# Nanobody substitutions at the surface of a BrnT family toxin

The target, a BrnT family toxin from Methylobacteriaceae: MPITFDAAKSEWNRQERGMPFTMAERFDFDTALVREDVRETYAEPRFQALGKIGREVVFLVFSPTEDGFRVISLRKATKQERSVWLARHP

The starting nanobody (VHH): ELQLVESGGGLVQAGGSLTVSCAASGFTFSSYIMHWSRQAPGKERELVATILASGLTIYADTVKGRFTISRDNAKNTLYLQMNSLKPEDTAMYYCARYSRYGPPGWYWGQGTQVTVSG

Predicted starting complex, target first:
């Protein structure tokens, strides 16, 4: 599945968070907690997903595309978010 | 002209199963991401399942493991198989497509009612 993203945002995220958006290729959708992102009225569908890349629980914001998905934001989960994920995966 | 027509809703007992379907016309169905959305009385609309043209599926955490979205591109038909139904799944279920081209926006059908009784 191809992913797409804004290259400048990915490079900023790599520098500031150590997480280039290419990491999202390894995101585990099978165990993720996903919901629609309704924080704003967006022109396109956006989803918030709390899930794993390797051993890390991460927070991914993405929009589906015809072939895959576009990464909008990627960061490590907060302590509270990690606890929510772990409660659903004892 | 673009049309999305849902069918297959009804009354079902909790723990039961139901499949709803959506007949699509007026666009190249196989090329588009398709969604199922639902809205219960007094609640906000919720996307519950998405299927990409590639066949990759995305589920809301509230339905994951119980609902299966699928598509039949030869019949221009979208499906939602709902298992282990709960009263909180009671809602009007809408087939939906988001368009990035022309006027961008959501396109939905009229919906089909699913009612789950305890």
């Amino acid at each position: 599945m191809p992913i797409t993203f804004d290259a400048a945002k990915s490079e900023w995220n790599r520098q500031e968070r150590g997480m280039p958006f290419t990491m999202a290729e390894r995101f585990d959708f099978d165990t993720a907690l996903v919901r629609e992102d309704v924080r704003e009225t967006y022109a396109e569908p956006r989803f918030q997903a709390l899930g794993k890349i390797g051993r890390e629980v991460v927070f991914l914001v993405f929009s589906p595309t015809e072939d895959g998905f576009r990464v909008i934001s990627l960061r490590k989960a907060t302590k509270q978010e990690r606890s929510v994920w772990l409660a659903r995966h004892p | 002209e673009l049309q999305l027509v849902e069918s297959g809703g009804g009354l079902v007992q909790a723990g039961g199963s139901l499949t709803v379907s959506c007949a699509a016309s007026g666009f190249t169905f196989s090329s588009y991401i398709m969604h199922w959305s639902r809205q219960a009385p007094g609640k906000e609309r919720e996307l519950v399942a998405t299927i990409l043209a590639s066949g990759l599926t995305i589920y809301a955490d509230t339905v994951k493991g119980r609902f299966t979205i699928s598509r039949d591109n030869a019949k221009n038909t979208l499906y939602l198989q709902m298992n282990s139904l709960k009263p909180e799944d009671t809602a009007m279920y809408y087939c939906a497509r988001y368009s990035r081209y022309g006027p961008p926006g959501w396109y939905w059908g009229q919906g089909t009612q699913v009612t789950v009784s305890g």

The site spanned strands and loops of the toxin. Nanobody CDR1 sat against the target's Pro64 to Gly68 loop, CDR2 reached from there to target Met1 and Phe62, and CDR3 covered target Ala43 to Pro45. Framework residues met the target strand around Val34 and Glu36.

Numbering is sequential along each chain and follows no antibody scheme. All structures were computed, and every verdict on binding is a prediction from those models, not a measurement. Each step modified the best design so far, called the template.

## CDR2 and the target's N-terminus

The first step, L56F, was predicted to improve binding. Leu56 in CDR2 had rested on target Met1, and Phe56 kept that contact while also reaching target Phe29. The larger ring probably covered this hydrophobic patch more fully. Phe56 entered the template.

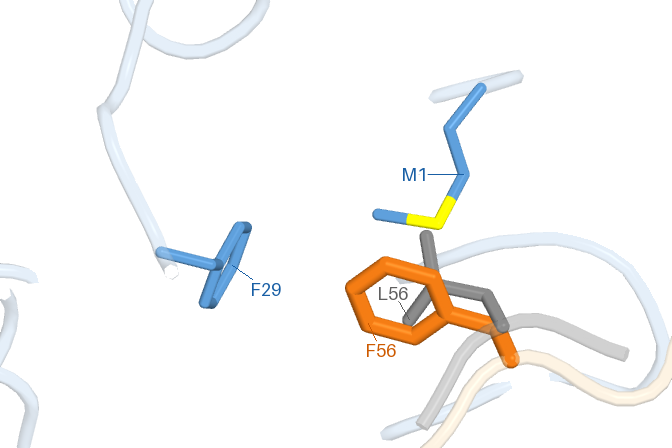
L56F beside target Met1 and Phe29, with the old side chain gray, the new one orange and target residues blue. Dashes in these pictures mark polar contacts in a single prediction; only those that persist from model to model count as bonds in the text.

## CDR1, CDR3 and the acidic loops

With I33N/Y98R, the modelled interface deteriorated sharply. Binder Ile33 had lain against target Pro64, Thr65 and Glu66, while binder Tyr98 had covered target Ala43 to Pro45 and hydrogen-bonded to the backbone there. The variant could not be placed reliably, and neither substitution could be blamed individually.

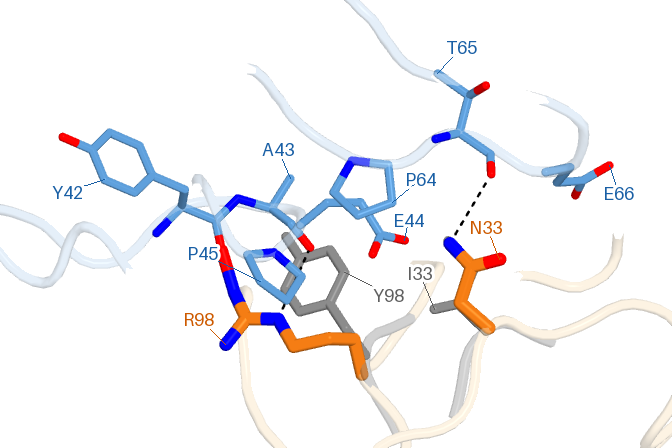
I33N/Y98R with target Tyr42 to Pro45 and Pro64 to Glu66.

I33S was predicted to be beneficial and was carried forward. Where isoleucine had offered only packing, binder Ser33 formed hydrogen bonds with target Glu66 and the backbone of Thr65. Binder Leu47 and Thr50 also settled against target Pro45 and Pro64, respectively. A small hydroxyl side chain plausibly let the loop come closer while satisfying its polar groups.

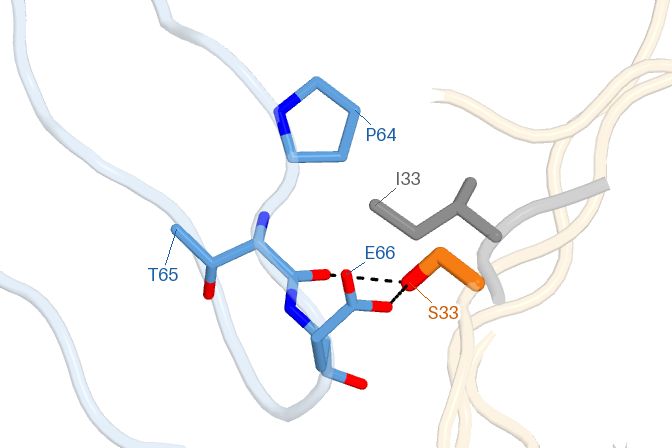
I33S beside target Pro64, Thr65 and Glu66.

S33M was predicted to impair binding severely. The serine's hydrogen bonds disappeared, and binder Met33 turned up beside target Met1, Phe29 and Asp30, indicating a shifted pose. The long side chain may not have fitted against the original loop.

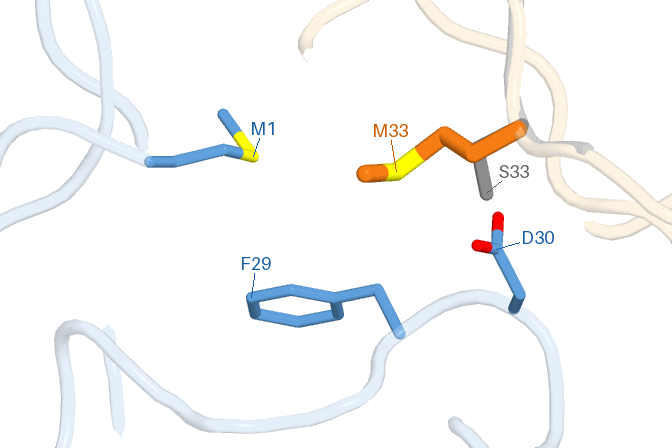
S33M near target Met1, Phe29 and Asp30, with the old binder superimposed on the new pose.

Next came Y98V, predicted to be strongly deleterious. The template's Tyr98 lay across target Ala43, Glu44 and Pro45, and valine was probably too short to span that surface. No dependable model of the complex emerged to confirm this.

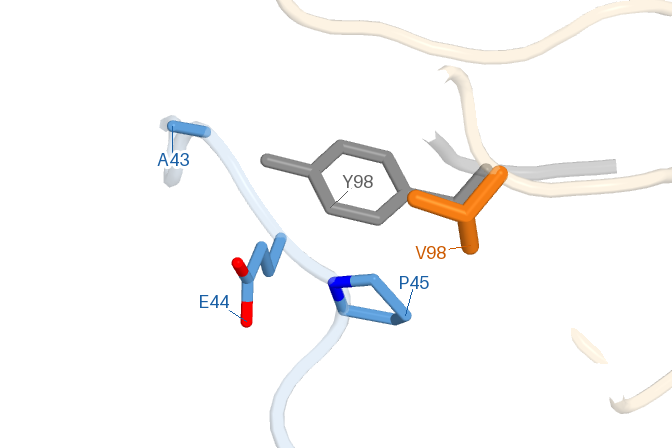
Y98V beside target Ala43, Glu44 and Pro45.

After S33R, the modelled interface deteriorated. Binder Arg33 made a salt bridge with target Glu66 but gave up the hydrogen bond to the Thr65 backbone, and binder His35 lost contact with target Pro45. A complementary charge apparently did not compensate for the added bulk.

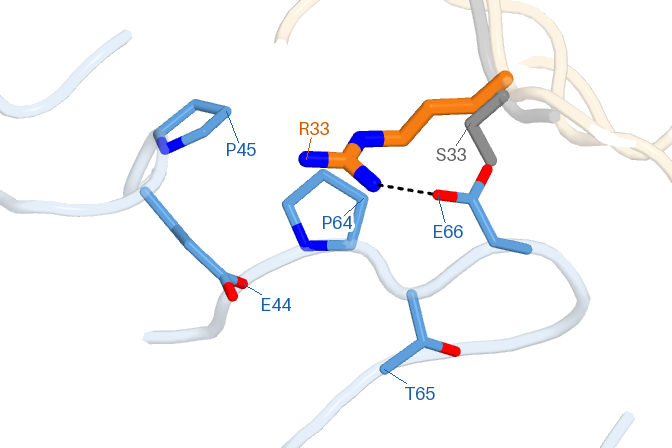
S33R with target Glu44, Pro45 and Pro64 to Glu66.

S33K/I58W was predicted to weaken binding greatly. It enlarged both the serine at the target's Glu66 loop and binder Ile58, which had touched target Phe62. Crowding was plausible at either site, but the pose was too uncertain to tell.

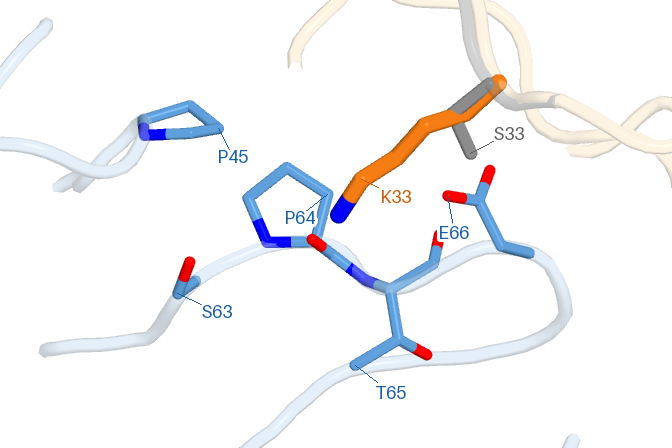
S33K near target Pro45 and Ser63 to Glu66, with the variant superimposed on the earlier pose.

S33I/Y98I was predicted to be deleterious. Binder Ile33 again packed without the serine's hydrogen bonds, and binder Ile98 reached target Glu44 and Pro45 but not Ala43. Undoing I33S probably contributed, while the share due to Y98I remained unclear. The template kept Ser33 and Tyr98.

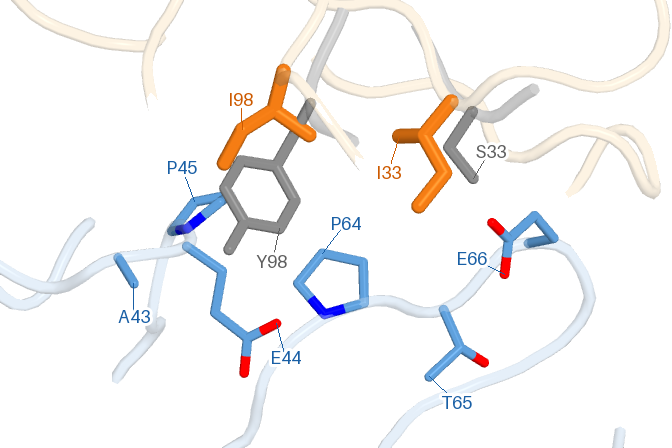
S33I/Y98I with target Ala43 to Pro45 and Pro64 to Glu66.

## Around target Glu66 and Glu44

With Y32K/S99E, the modelled interface improved, and both substitutions joined the template. Binder Tyr32 had only grazed target Glu66, whereas Lys32 lay against it. Binder position 99 made no persistent target contact before or after.

Target Glu66 also changed partners, gaining a salt bridge with binder Arg97 while losing a side-chain hydrogen bond from Ser33 and packing from Ala53. More positive surroundings may have suited this glutamate, though neither substitution was tested alone.

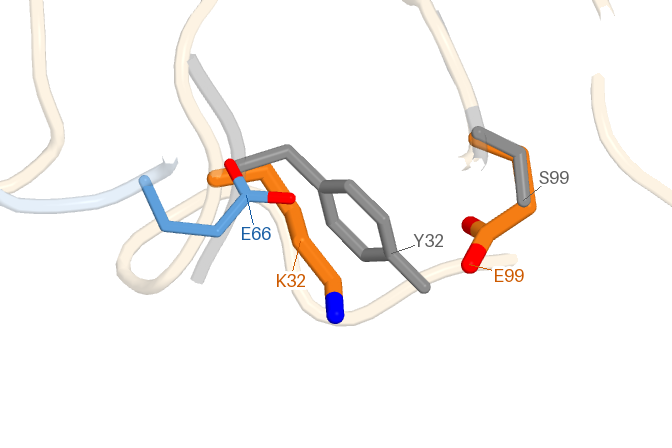
Y32K/S99E with target Glu66.

K32Y/S33R was predicted to impair binding badly. Binder Tyr32 made only glancing contact with target Glu66. Binder Arg33 again traded the hydrogen bond to target Thr65 for a salt bridge with Glu66, while binder His35 and Leu47 came away from target Pro45. This resembled S33R alone, suggesting that arginine was at least partly responsible.

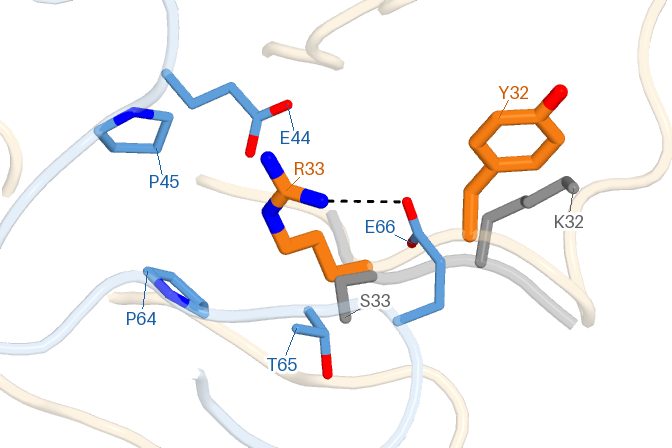
K32Y/S33R with target Glu44, Pro45 and Pro64 to Glu66.

R100Y, in CDR3, was predicted to be neutral, so the template stayed as it was. Binder Arg100 had formed a salt bridge with target Glu44 and hydrogen bonds with Ser63 and the Pro64 backbone, but sat near the like charge of target Arg70. Tyrosine kept the backbone bond and leaned on target Thr65 and Glu66. New packing and less repulsion may have balanced the lost polar contacts.

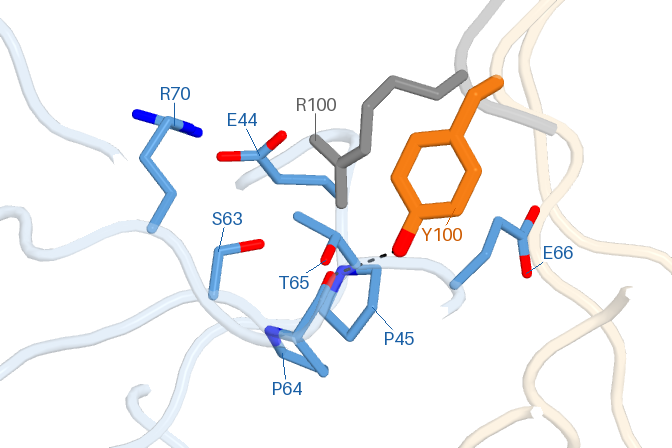
R100Y among target Glu44, Pro45, Ser63 to Glu66 and Arg70.

## The CDR2 face and neighbouring CDR3 contacts

T50I/I58F made the modelled interface deteriorate markedly. Binder Ile50 added target Phe47 to its contact with Pro64, and binder Phe58 added target Phe29 to Phe62, while binder Leu47 lost target Pro45. These contacts did not readily explain so large a drop.

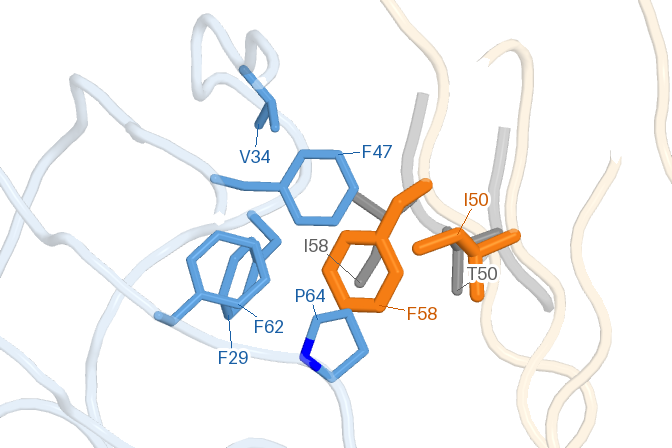
T50I/I58F with target Phe29, Val34, Phe47, Phe62 and Pro64.

F56Y was predicted to impair binding. Either ring touched target Met1 and Phe29, so the contacts offered no explanation. The added hydroxyl may have been costly to bury in a nonpolar patch, and the template retained Phe56.

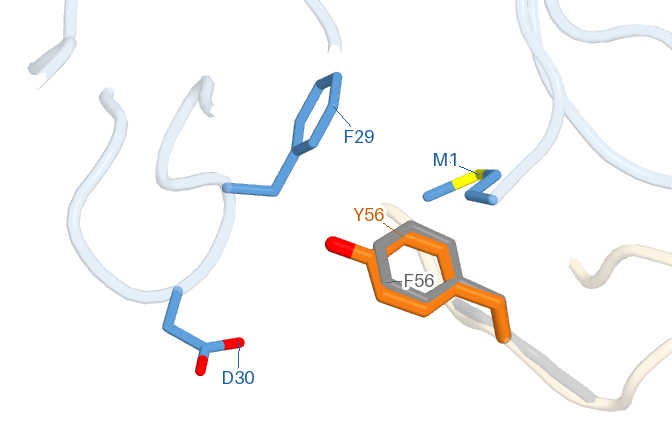
F56Y beside target Met1, Phe29 and Asp30.

R100W left predicted binding essentially unchanged and was not adopted. Binder Trp100 lay against target Glu44, Thr65 and Glu66, without the arginine's polar bonds or its nearness in charge to target Arg70. As with tyrosine, aromatic packing seemed a roughly even exchange.

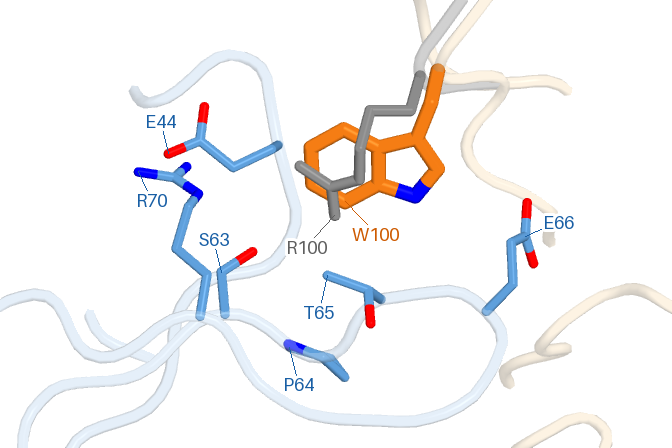
R100W among target Glu44, Ser63 to Glu66 and Arg70.

L52D/R97P was predicted to be highly deleterious, and the variant had no trustworthy pose. Binder Leu52 had contacted target Asp67 and Gly68, where an aspartate could face repulsion. Proline could not replace binder Arg97's salt bridge to target Glu66 and might also have distorted CDR3. Either or both could have mattered.

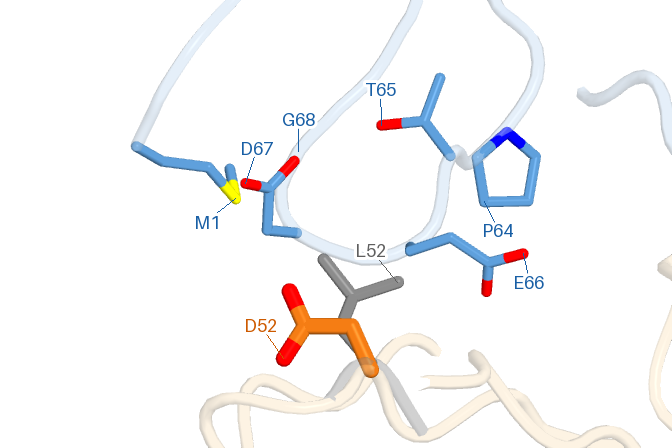
L52D near target Met1 and Pro64 to Gly68, with the variant superimposed on the earlier pose.

Y59V was predicted to improve binding and became part of the template. Both tyrosine and valine at this CDR2 position merely brushed target Val34. Elsewhere, binder Thr50 gained packing with target Phe47, and binder Asp61 with target Arg35. The benefit was probably indirect, perhaps through a small adjustment in how this face sat.

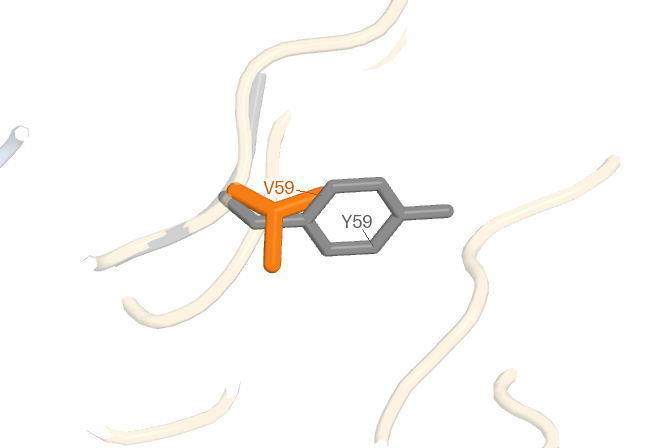
Y59V, with no target residue near enough to be drawn.

With S31Y/Y98M, the modelled interface deteriorated steeply. Binder position 31 still hardly reached target Glu66, and binder Met98 still covered target Ala43 to Pro45. However, the salt bridge to target Glu66 passed from binder Arg97 to Lys32, binder Thr50 left target Phe47, and binder Trp106 lost its hydrogen bond to the target Ala43 backbone. These shifts may have caused the decline, but could not be assigned to either substitution.

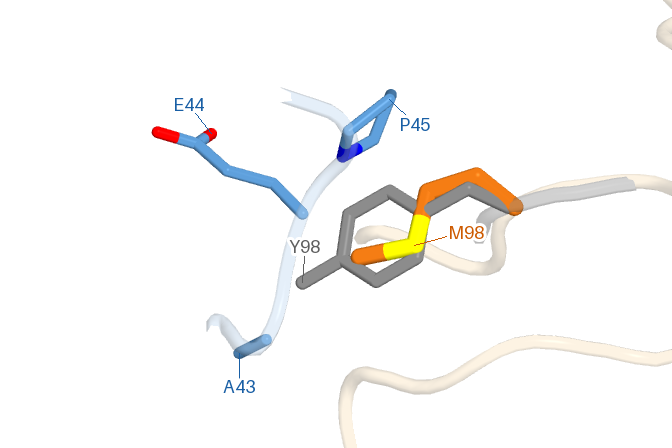
Y98M beside target Ala43, Glu44 and Pro45.

## The interface as a whole

The best design carried Y32K/I33S/L56F/Y59V/S99E. It was predicted to bind far better than the starting nanobody, and its interface was modelled with confidence.

Its sequence: ELQLVESGGGLVQAGGSLTVSCAASGFTFSSKSMHWSRQAPGKERELVATILASGFTIVADTVKGRFTISRDNAKNTLYLQMNSLKPEDTAMYYCARYERYGPPGWYWGQGTQVTVSG

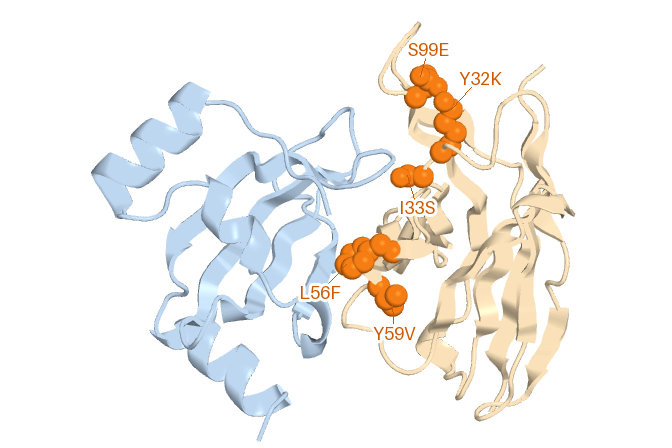
The final complex, with the target pale blue, the binder pale orange and side chains that differ from the start as orange spheres.

At the target's Pro64 to Glu66 loop, the predictions favored a small hydrogen-bonding serine at binder position 33, with positive charge supplied nearby by Lys32 and Arg97. They preferred a nonpolar ring, binder Phe56, over target Met1 and Phe29, and binder Tyr98 across target Ala43 to Pro45. Valine was favored over tyrosine at binder position 59, while position 100 accepted arginine, tyrosine or tryptophan about equally. Framework Leu47, Asp61 and Lys64 also carried the modelled interface but were never varied.

The predictions argued against long side chains at binder position 33, even with a matching charge, a hydroxyl on the ring at 56, and valine at 98. Every other replacement of Tyr98 also fared poorly, as did aromatics at 58, isoleucine at 50, aspartate at 52 and proline at 97, but these were tried only in pairs and are less certain things to avoid.